# Changing a nanobody against a HigA2-like helix-turn-helix protein

The target was a HigA2-like helix-turn-helix domain-containing protein from Commensalibacter intestini, possibly a single domain of it.

Target sequence: MRWECNENVSMITSLDIKKNTQGMLNELLQFYKQQGYIQREAQCLISKAVGISKHALSSLCVGKSKKIDAHVYLNIHQYHQEVMGNT

Starting nanobody, numbered sequentially along the chain like the target: QVQLVESGGGLVQAGGSLKVSCAASGRTFSTAFLAWFRQAPGKEREFVSGIDWDDSTYYADSVKGRFTISRDNTKNTVSLQMDSLKPEDTAVYYCAANLGLREGYRRPESYKYWGQGTQVTVSS

Predicted starting complex, target first:
Amino acid sequence: MRWECNENVSMITSLDIKKNTQGMLNELLQFYKQQGYIQREAQCLISKAVGISKHALSSLCVGKSKKIDAHVYLNIHQYHQEVMGNT
Amino acid sequence: QVQLVESGGGLVQAGGSLKVSCAASGRTFSTAFLAWFRQAPGKEREFVSGIDWDDSTYYADSVKGRFTISRDNTKNTVSLQMDSLKPEDTAVYYCAANLGLREGYRRPESYKYWGQGTQVTVSS
């Protein structure tokens, strides 16, 4: 029988969320650095905006976080759209 | 999306004081660069004051020492206390915001979000 069960779909979705989160946060860091903020300032600003610690931000940026709460993902996604969107 | 709504404008005599406030909607208020601009009839919109996410404050030379910008992150408001008002301060005052704006904060073109404005009139 097929082993493409809910667990496999869940893992694929979880990996996509991690990759998307990492990408969005790194794009935000580059955006603020281009606006004249140094790395530390950009990290502080982004972590405050999405409601996570600087440590959590750093871990998410390098893909080392174990789990990403839906609330955290949603905040990051919405913030990324606001900053990187055309209006 | 960010919406900005100004209030507190009115008529005041020269030498008087007035406080204008801007209520912001949206979850990005506490990390935005917030500013006040003003526009008198027949003139271009000019920078008055700004405040960054870390509470660093900026002022146009013409208002330094008379105007004070502040922000309240619990109420999502930015305020401009205007003291020692002069007739040349008469203008529509606009609240403006952008997400990250360390350079170019004096230029209106740098701001993505704007309020509708509030009239401040200073009589002789």
């Amino acid at each position: 029988m097929r082993w493409e069960c809910n667990e496999n779909v869940s893992m694929i979705t979880s990996l996509d969320i991690k990759k998307n989160t990492q990408g969005m946060l790194n794009e935000l860091l580059q955006f603020y650095k281009q606006q004249g903020y140094i790395q530390r300032e950009a990290q502080c600003l982004i972590s405050k905006a999405v409601g996570i610690s600087k440590h959590a931000l750093s871990s998410l940026c390098v893909g080392k976080s174990k789990k990403i709460d839906a609330h955290v993902y949603l905040n990051i996604h919405q913030y990324h759209q606001e900053v990187m969107g055309n209006t | 999306q960010v919406q900005l709504v100004e209030s507190g404008g009115g008529l005041v005599q020269a030498g008087g004081s007035l406080k204008v406030s801007c209520a912001a909607s949206g979850r990005t208020f506490s990390t935005a660069f917030l500013a006040w601009f003003r526009q008198a009839p027949g003139k271009e919109r000019e920078f008055v004051s700004g405040i960054d996410w870390d509470d660093s404050t900026y002022y146009a030379d013409s208002v330094k020492g008379r105007f004070t910008i502040s922000r309240d992150n619990t109420k999502n408001t930015v305020s401009l206390q205007m003291d020692s008002l002069k007739p040349e301060d008469t203008a529509v005052y606009y609240c403006a915001a952008n997400l990250g704006l360390r350079e170019g904060y004096r230029r209106p073109e740098s701001y993505k979000y704007w309020g509708q404005g509030t009239q401040v009139t200073v009589s002789s």

Every structure and binding outcome described here was computationally predicted, not measured.

## Threonine 28 to serine, arginine 102 to leucine

This candidate was predicted to bind less tightly than the baseline, the best design so far and here the starting nanobody. In CDR1, Thr28 had rested against target Tyr79. In CDR3, Arg102 had lain along target Gly36 and Tyr37 and formed a salt bridge with Glu41. The changes removed a methyl group and a positive charge, and either could have mattered, since no reliable pose emerged.

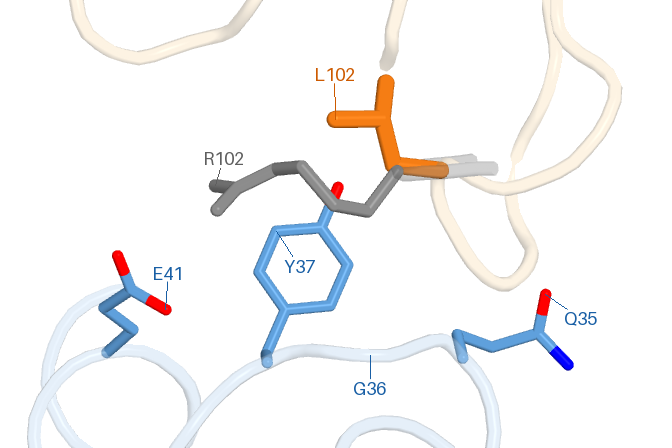
Arginine 102 to leucine, overlaid on the baseline pose near target Gly36, Tyr37 and Glu41, with the old side chain gray, the new one orange and target residues blue. Dashes in these pictures mark polar contacts in a single prediction; the text follows the consensus of the predictions, so the two can differ.

## Arginine 27 to lysine, serine 30 to arginine

Predicted affinity was essentially unaltered, and the baseline stayed. Lys27 kept arginine's hydrogen bond to target Gln78, as another long, positive donor might, while Arg30 only grazed target Lys48 and Ala49. Binder Thr28 gained packing against target Glu82, and binder Thr31 a hydrogen bond to Tyr79, without evident benefit.

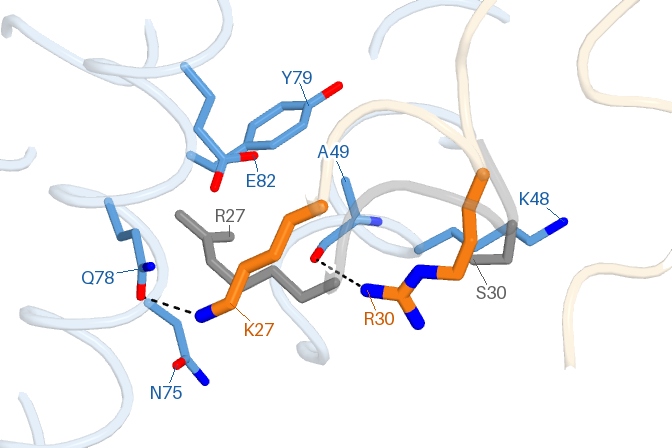
Arginine 27 to lysine and serine 30 to arginine, with target Lys48, Ala49 and Gln78.

## Arginine 102 to tyrosine

With tyrosine in place, the binder underperformed the baseline in the prediction and had no dependable pose. A ring might cover target Gly36 and Tyr37, but it could not replace arginine's charge pairing with Glu41.

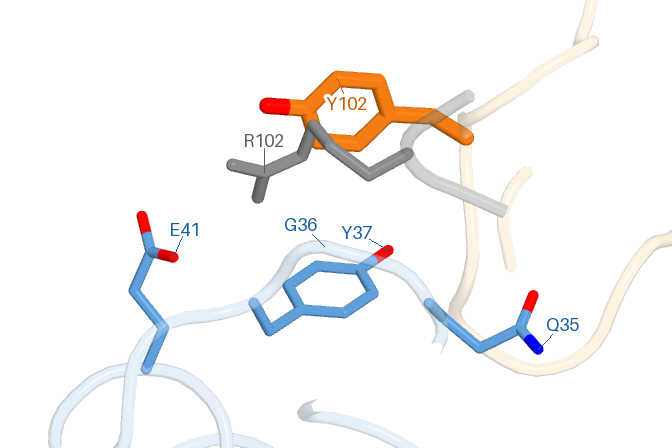
Arginine 102 to tyrosine, overlaid on the baseline pose near target Tyr37 and Glu41.

## Glycine 100 to threonine

The modeled interaction suffered. Gly100 in CDR3 had only brushed target Tyr32, Gln35 and Tyr37, and the candidate could not be placed with confidence. A branched side chain may have crowded this spot or restricted a backbone turn that glycine allowed.

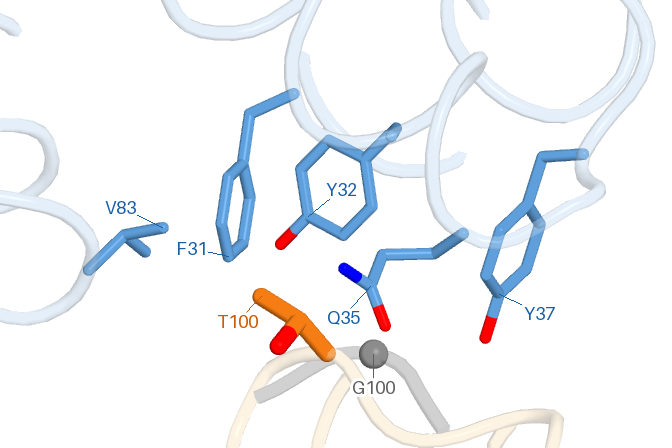
Glycine 100 to threonine, with target Tyr32, Gln35 and Tyr37.

## Arginine 102 to tyrosine, tyrosine 113 to histidine

Affinity was expected to decrease, and the pose was uncertain. Tyr113 in CDR3 had made only glancing contact with target Glu82. Tyrosine at 102 had already been unfavorable alone, so the missing salt bridge could explain this result without any effect from histidine.

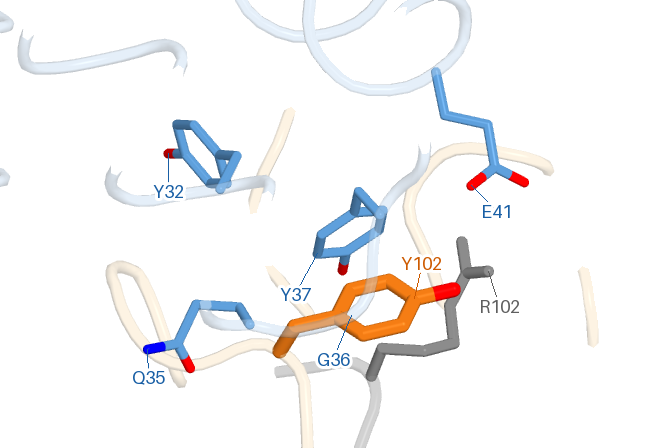
Arginine 102 to tyrosine, overlaid on the baseline pose near target Gly36, Tyr37 and Glu41.

## Arginine 102 to leucine

The modeling suggested looser binding, again without a trustworthy pose. This isolated one change from the first candidate and showed that it sufficed for a predicted loss. Leucine offered hydrocarbon surface for target Tyr37 but nothing to pair with Glu41.

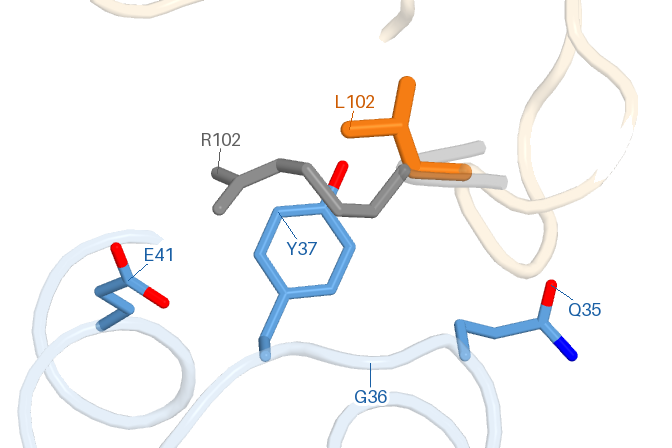
Arginine 102 to leucine, overlaid on the baseline pose beside target Tyr37 and Glu41.

## Asparagine 98 to isoleucine, leucine 101 to valine

This candidate was predicted to bind about as tightly as the baseline, which was retained. Neither residue at CDR3 position 98 touched the target consistently. Position 101 hydrogen-bonded to target Tyr37 through its backbone, which probably explained why the shorter valine could keep the bond.

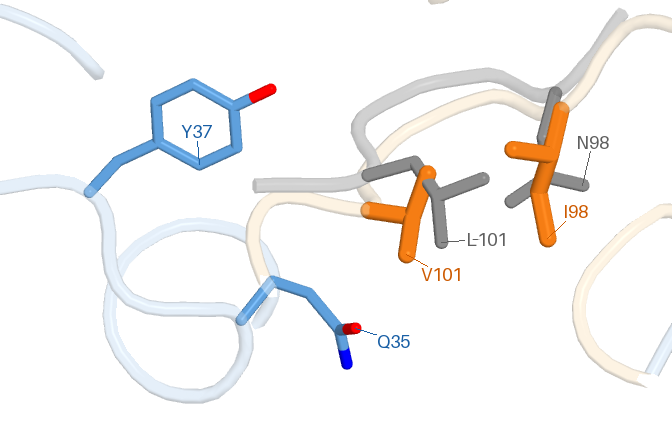
Leucine 101 to valine and asparagine 98 to isoleucine, with target Gln35 and Tyr37.

## Arginine 27 to serine, arginine 102 to phenylalanine

Predicted affinity was compromised, and no convincing pose was found. Serine was probably too short for Arg27's hydrogen bond to target Gln78, and phenylalanine could not form a salt bridge with target Glu41. Their effects could not be separated.

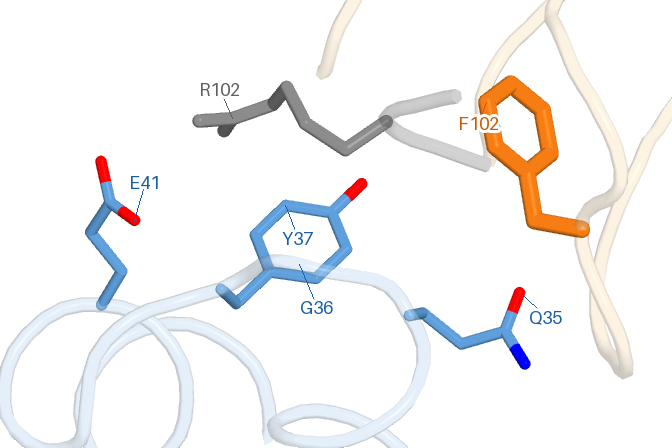
Arginine 102 to phenylalanine, overlaid on the baseline pose near target Tyr37 and Glu41.

## Arginine 27 to lysine, arginine 102 to aspartate

With both changes, the binder fell short of the baseline in the prediction, and its placement was unresolved. Lys27 had earlier preserved the bond to target Gln78. That made Asp102 the likelier cause, as it would bring a negative charge toward target Glu41.

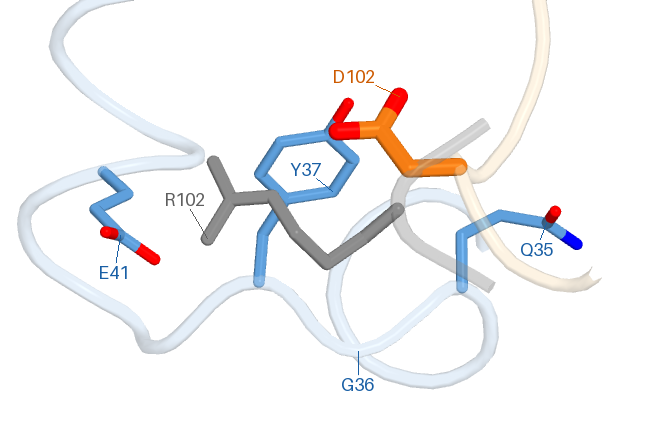
Arginine 102 to aspartate, overlaid on the baseline pose near target Tyr37 and Glu41.

## Threonine 31 to valine

The predicted interaction benefited, and this candidate became the baseline. Thr31 in CDR1 had packed against target Leu45, Lys48 and Ala49; valine kept those contacts and added Tyr79. Valine has nearly threonine's shape, with a methyl replacing the hydroxyl, which likely suited this largely nonpolar helical surface.

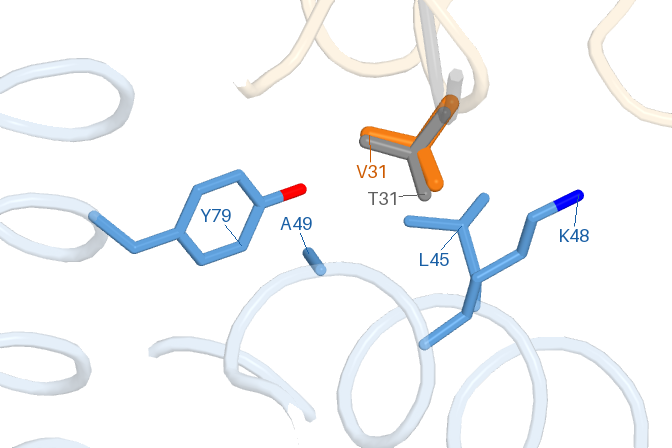
Threonine 31 to valine, with target Leu45, Lys48, Ala49 and Tyr79.

## Glutamate 103 to leucine

Affinity was expected to stay about the same, so the change was not kept. Leucine preserved this CDR3 position's backbone-to-backbone hydrogen bond with target Gln35 and added packing against Gln35 and Gly36. The extra contact brought no clear predicted gain.

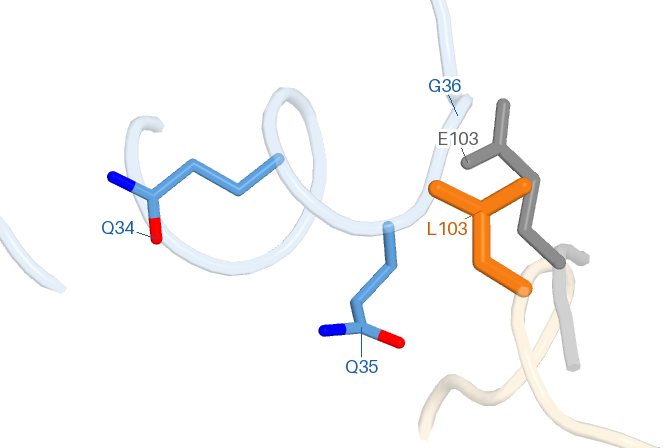
Glutamate 103 to leucine, with target Gln34, Gln35 and Gly36.

## Arginine 27 to tyrosine

The modeling pointed to looser binding and gave no settled pose. In the current baseline, Arg27 hydrogen-bonded to target Asn75. A rigid ring may have been unable to position a donor as flexible arginine or lysine could.

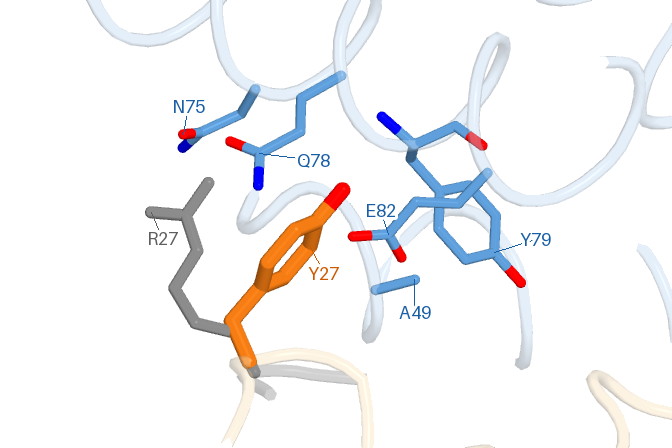
Arginine 27 to tyrosine, with target Asn75, Gln78 and Tyr79.

## Threonine 28 to proline, aspartate 52 to tyrosine

This candidate was predicted to bind far less tightly, with no reliable pose. Thr28 had packed against target Tyr79 and hydrogen-bonded to Glu82, while Asp52 in CDR2 had both packed against and hydrogen-bonded to target Tyr37. Proline cannot donate a hydrogen bond, and tyrosine is much bulkier than aspartate, so either could have been responsible.

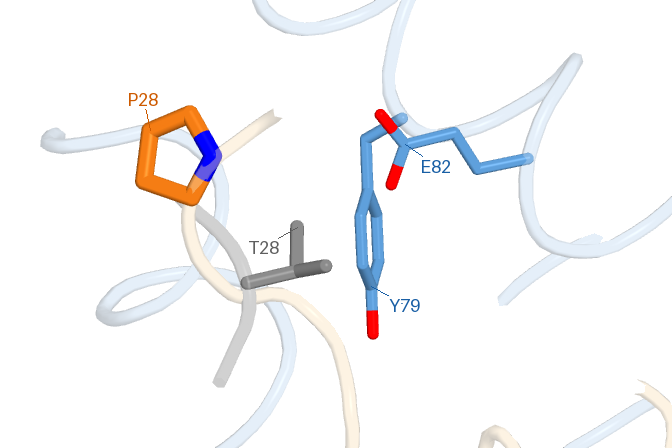
Threonine 28 to proline, overlaid on the baseline pose near target Tyr79 and Glu82.

## Arginine 102 to asparagine

Predicted affinity was severely compromised, and the pose was indeterminate. Besides its packing and its salt bridge to target Glu41, Arg102 made a backbone hydrogen bond with Gln35 in this baseline. Asparagine is polar but short and neutral, so polarity alone appeared insufficient.

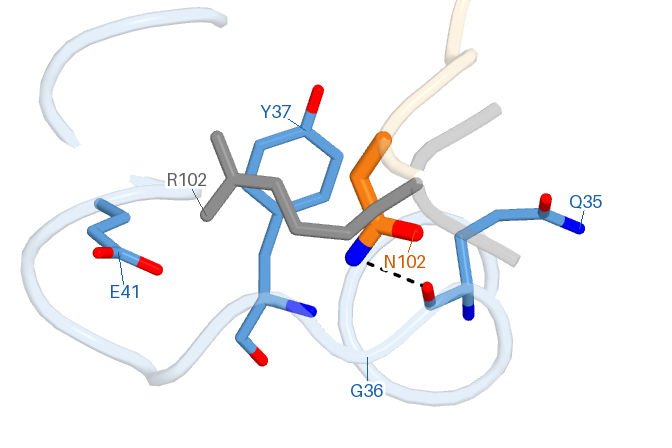
Arginine 102 to asparagine, with target Gln35, Tyr37 and Glu41.

## Arginine 102 to histidine

With histidine in place, the modeled binder underperformed the baseline and could not be positioned reliably. Histidine is shorter than arginine and mostly uncharged at neutral pH, so it too probably failed to pair with target Glu41.

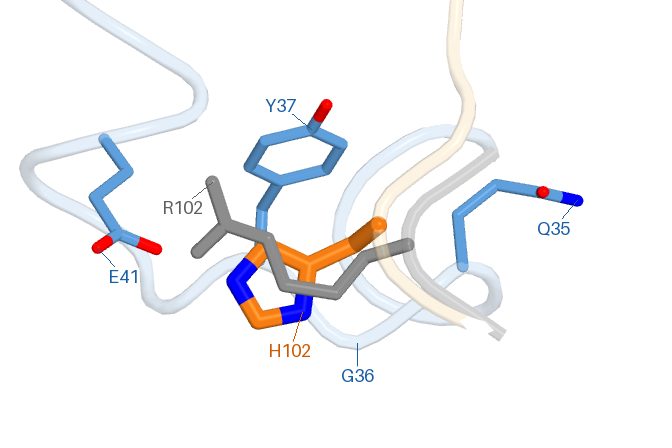
Arginine 102 to histidine, with target Gly36, Tyr37 and Glu41.

## Serine 30 to aspartate, leucine 99 to tyrosine

The predicted interaction benefited greatly, and both changes entered the baseline. Leu99 in CDR3 had packed against target Glu82 and Val83. Tyrosine kept both contacts, reached Tyr79 and hydrogen-bonded to Glu82, a plausible fit for a ring tipped with a hydroxyl.

Asp30 packed against the oppositely charged target Lys48, which serine had only skimmed, and binder Arg102 gained a backbone hydrogen bond to target Tyr37. Neither change was tried alone, so the credit could not be divided.

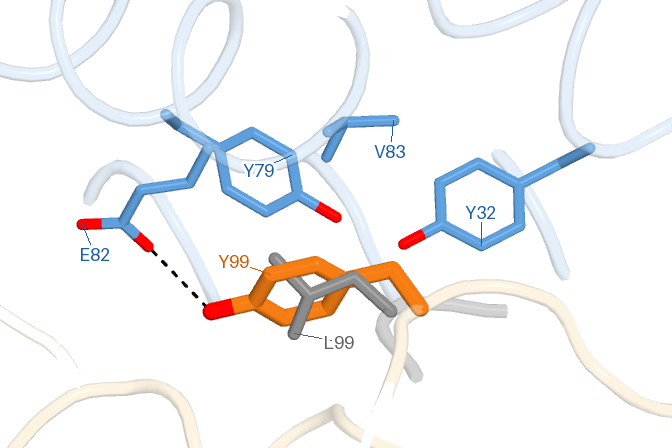
Leucine 99 to tyrosine, with target Tyr79, Glu82 and Val83.

## Arginine 27 to serine, aspartate 54 to glutamate

Affinity was expected to fall sharply. Arg27 had been hydrogen-bonding to the backbone of target Ala49, whereas Ser27 made a backbone bond to Glu82. In CDR2, Asp54 had sat near the like-charged target Glu41, and Glu54 made no lasting contact.

The interface also shifted. Binder Asp30 lost target Lys48, and binder Asp52 lost its hold on target Tyr37. New contacts from binder Val2, Thr28 and Arg102 to target Glu82, Ala49 and Gly36, respectively, apparently did not compensate. Which change drove this was unclear.

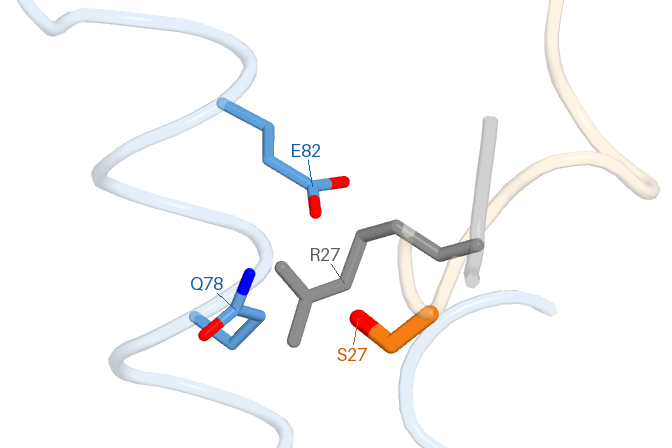
Arginine 27 to serine, with the old binder overlaid on the new pose near target Gln78 and Glu82.

## Alanine 32 to leucine, glutamate 103 to leucine

The modeled complex suggested tighter binding, and both changes were carried forward. Leu103 packed against target Gln35 and Gly36, which glutamate had scarcely reached in this baseline. Position 32 in CDR1 had no consistent target contact before or after, and binder Asp30 lost its packing against target Lys48.

Leu103 alone had made little difference on an earlier baseline, so the contacts did not fully explain the gain. Leu32 may have supported the binder's loops from within.

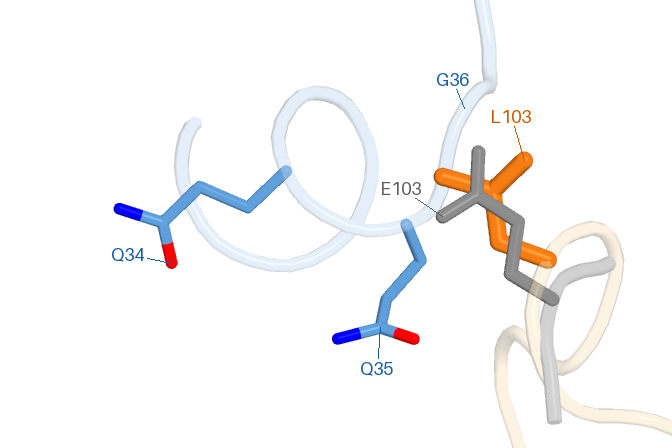
Glutamate 103 to leucine, beside target Gln35 and Gly36.

## Tryptophan 53 to methionine, leucine 101 to isoleucine

This candidate was predicted to bind far less tightly and was set aside. Trp53 in CDR2 had covered target Glu41, Cys44 and Leu45, but the slimmer methionine reached only the latter two. Binder residues 101 and 102 both lost their backbone hydrogen bonds to target Tyr37, although binder Tyr99 gained packing against Tyr32. Valine, branched like isoleucine, had been tolerated at 101, so branching alone seemed an unlikely cause, and neither change could be singled out.

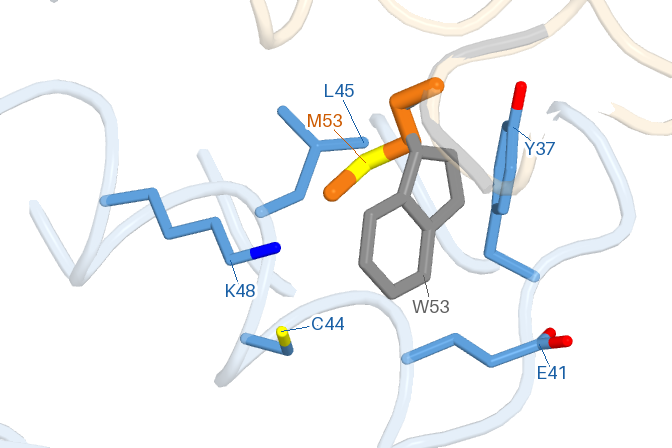
Tryptophan 53 to methionine, with target Glu41, Cys44 and Leu45.

## The best design

The best design carried Asp30, Val31, Leu32, Tyr99 and Leu103. It had a confidently modeled interface and was predicted to bind far better than the start.

Its sequence: QVQLVESGGGLVQAGGSLKVSCAASGRTFDVLFLAWFRQAPGKEREFVSGIDWDDSTYYADSVKGRFTISRDNTKNTVSLQMDSLKPEDTAVYYCAANYGLRLGYRRPESYKYWGQGTQVTVSS

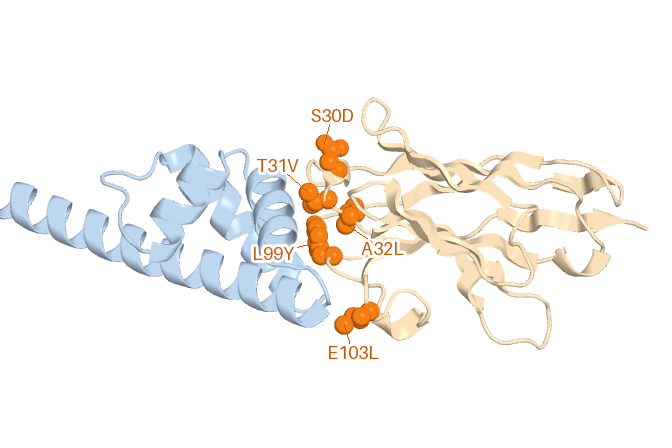
The final complex, with the target pale blue, the binder pale orange and side chains that differ from the start as orange spheres.

## What the target wanted from a binder

The predictions most clearly favored arginine at binder position 102, long enough to lie along target Tyr37 and charged to pair with Glu41. Target Tyr37 also took hydrogen bonds from binder Asp52 and the backbones of residues 101 and 102.

On the target's helices, the predictions favored nonpolar valine at binder position 31, against Leu45, Lys48 and Ala49, and a long, positive donor at 27, near Ala49 and Asn75. With less certainty, because they were changed only in pairs, they favored a broad tryptophan at 53 over target Cys44 and Leu45, threonine at 28 against Tyr79, and tyrosine at 99 against Tyr79, Glu82 and Val83. Binder Leu103 covered target Gln35 and Gly36, while the untested Lys112 hydrogen-bonded to the backbones of target Glu82 and Gly85 and rested against Thr87.

The predictions argued against neutral or acidic residues at binder position 102, tyrosine at 27, threonine in place of Gly100, and combinations that disrupted the hydrogen bonds to target Tyr37.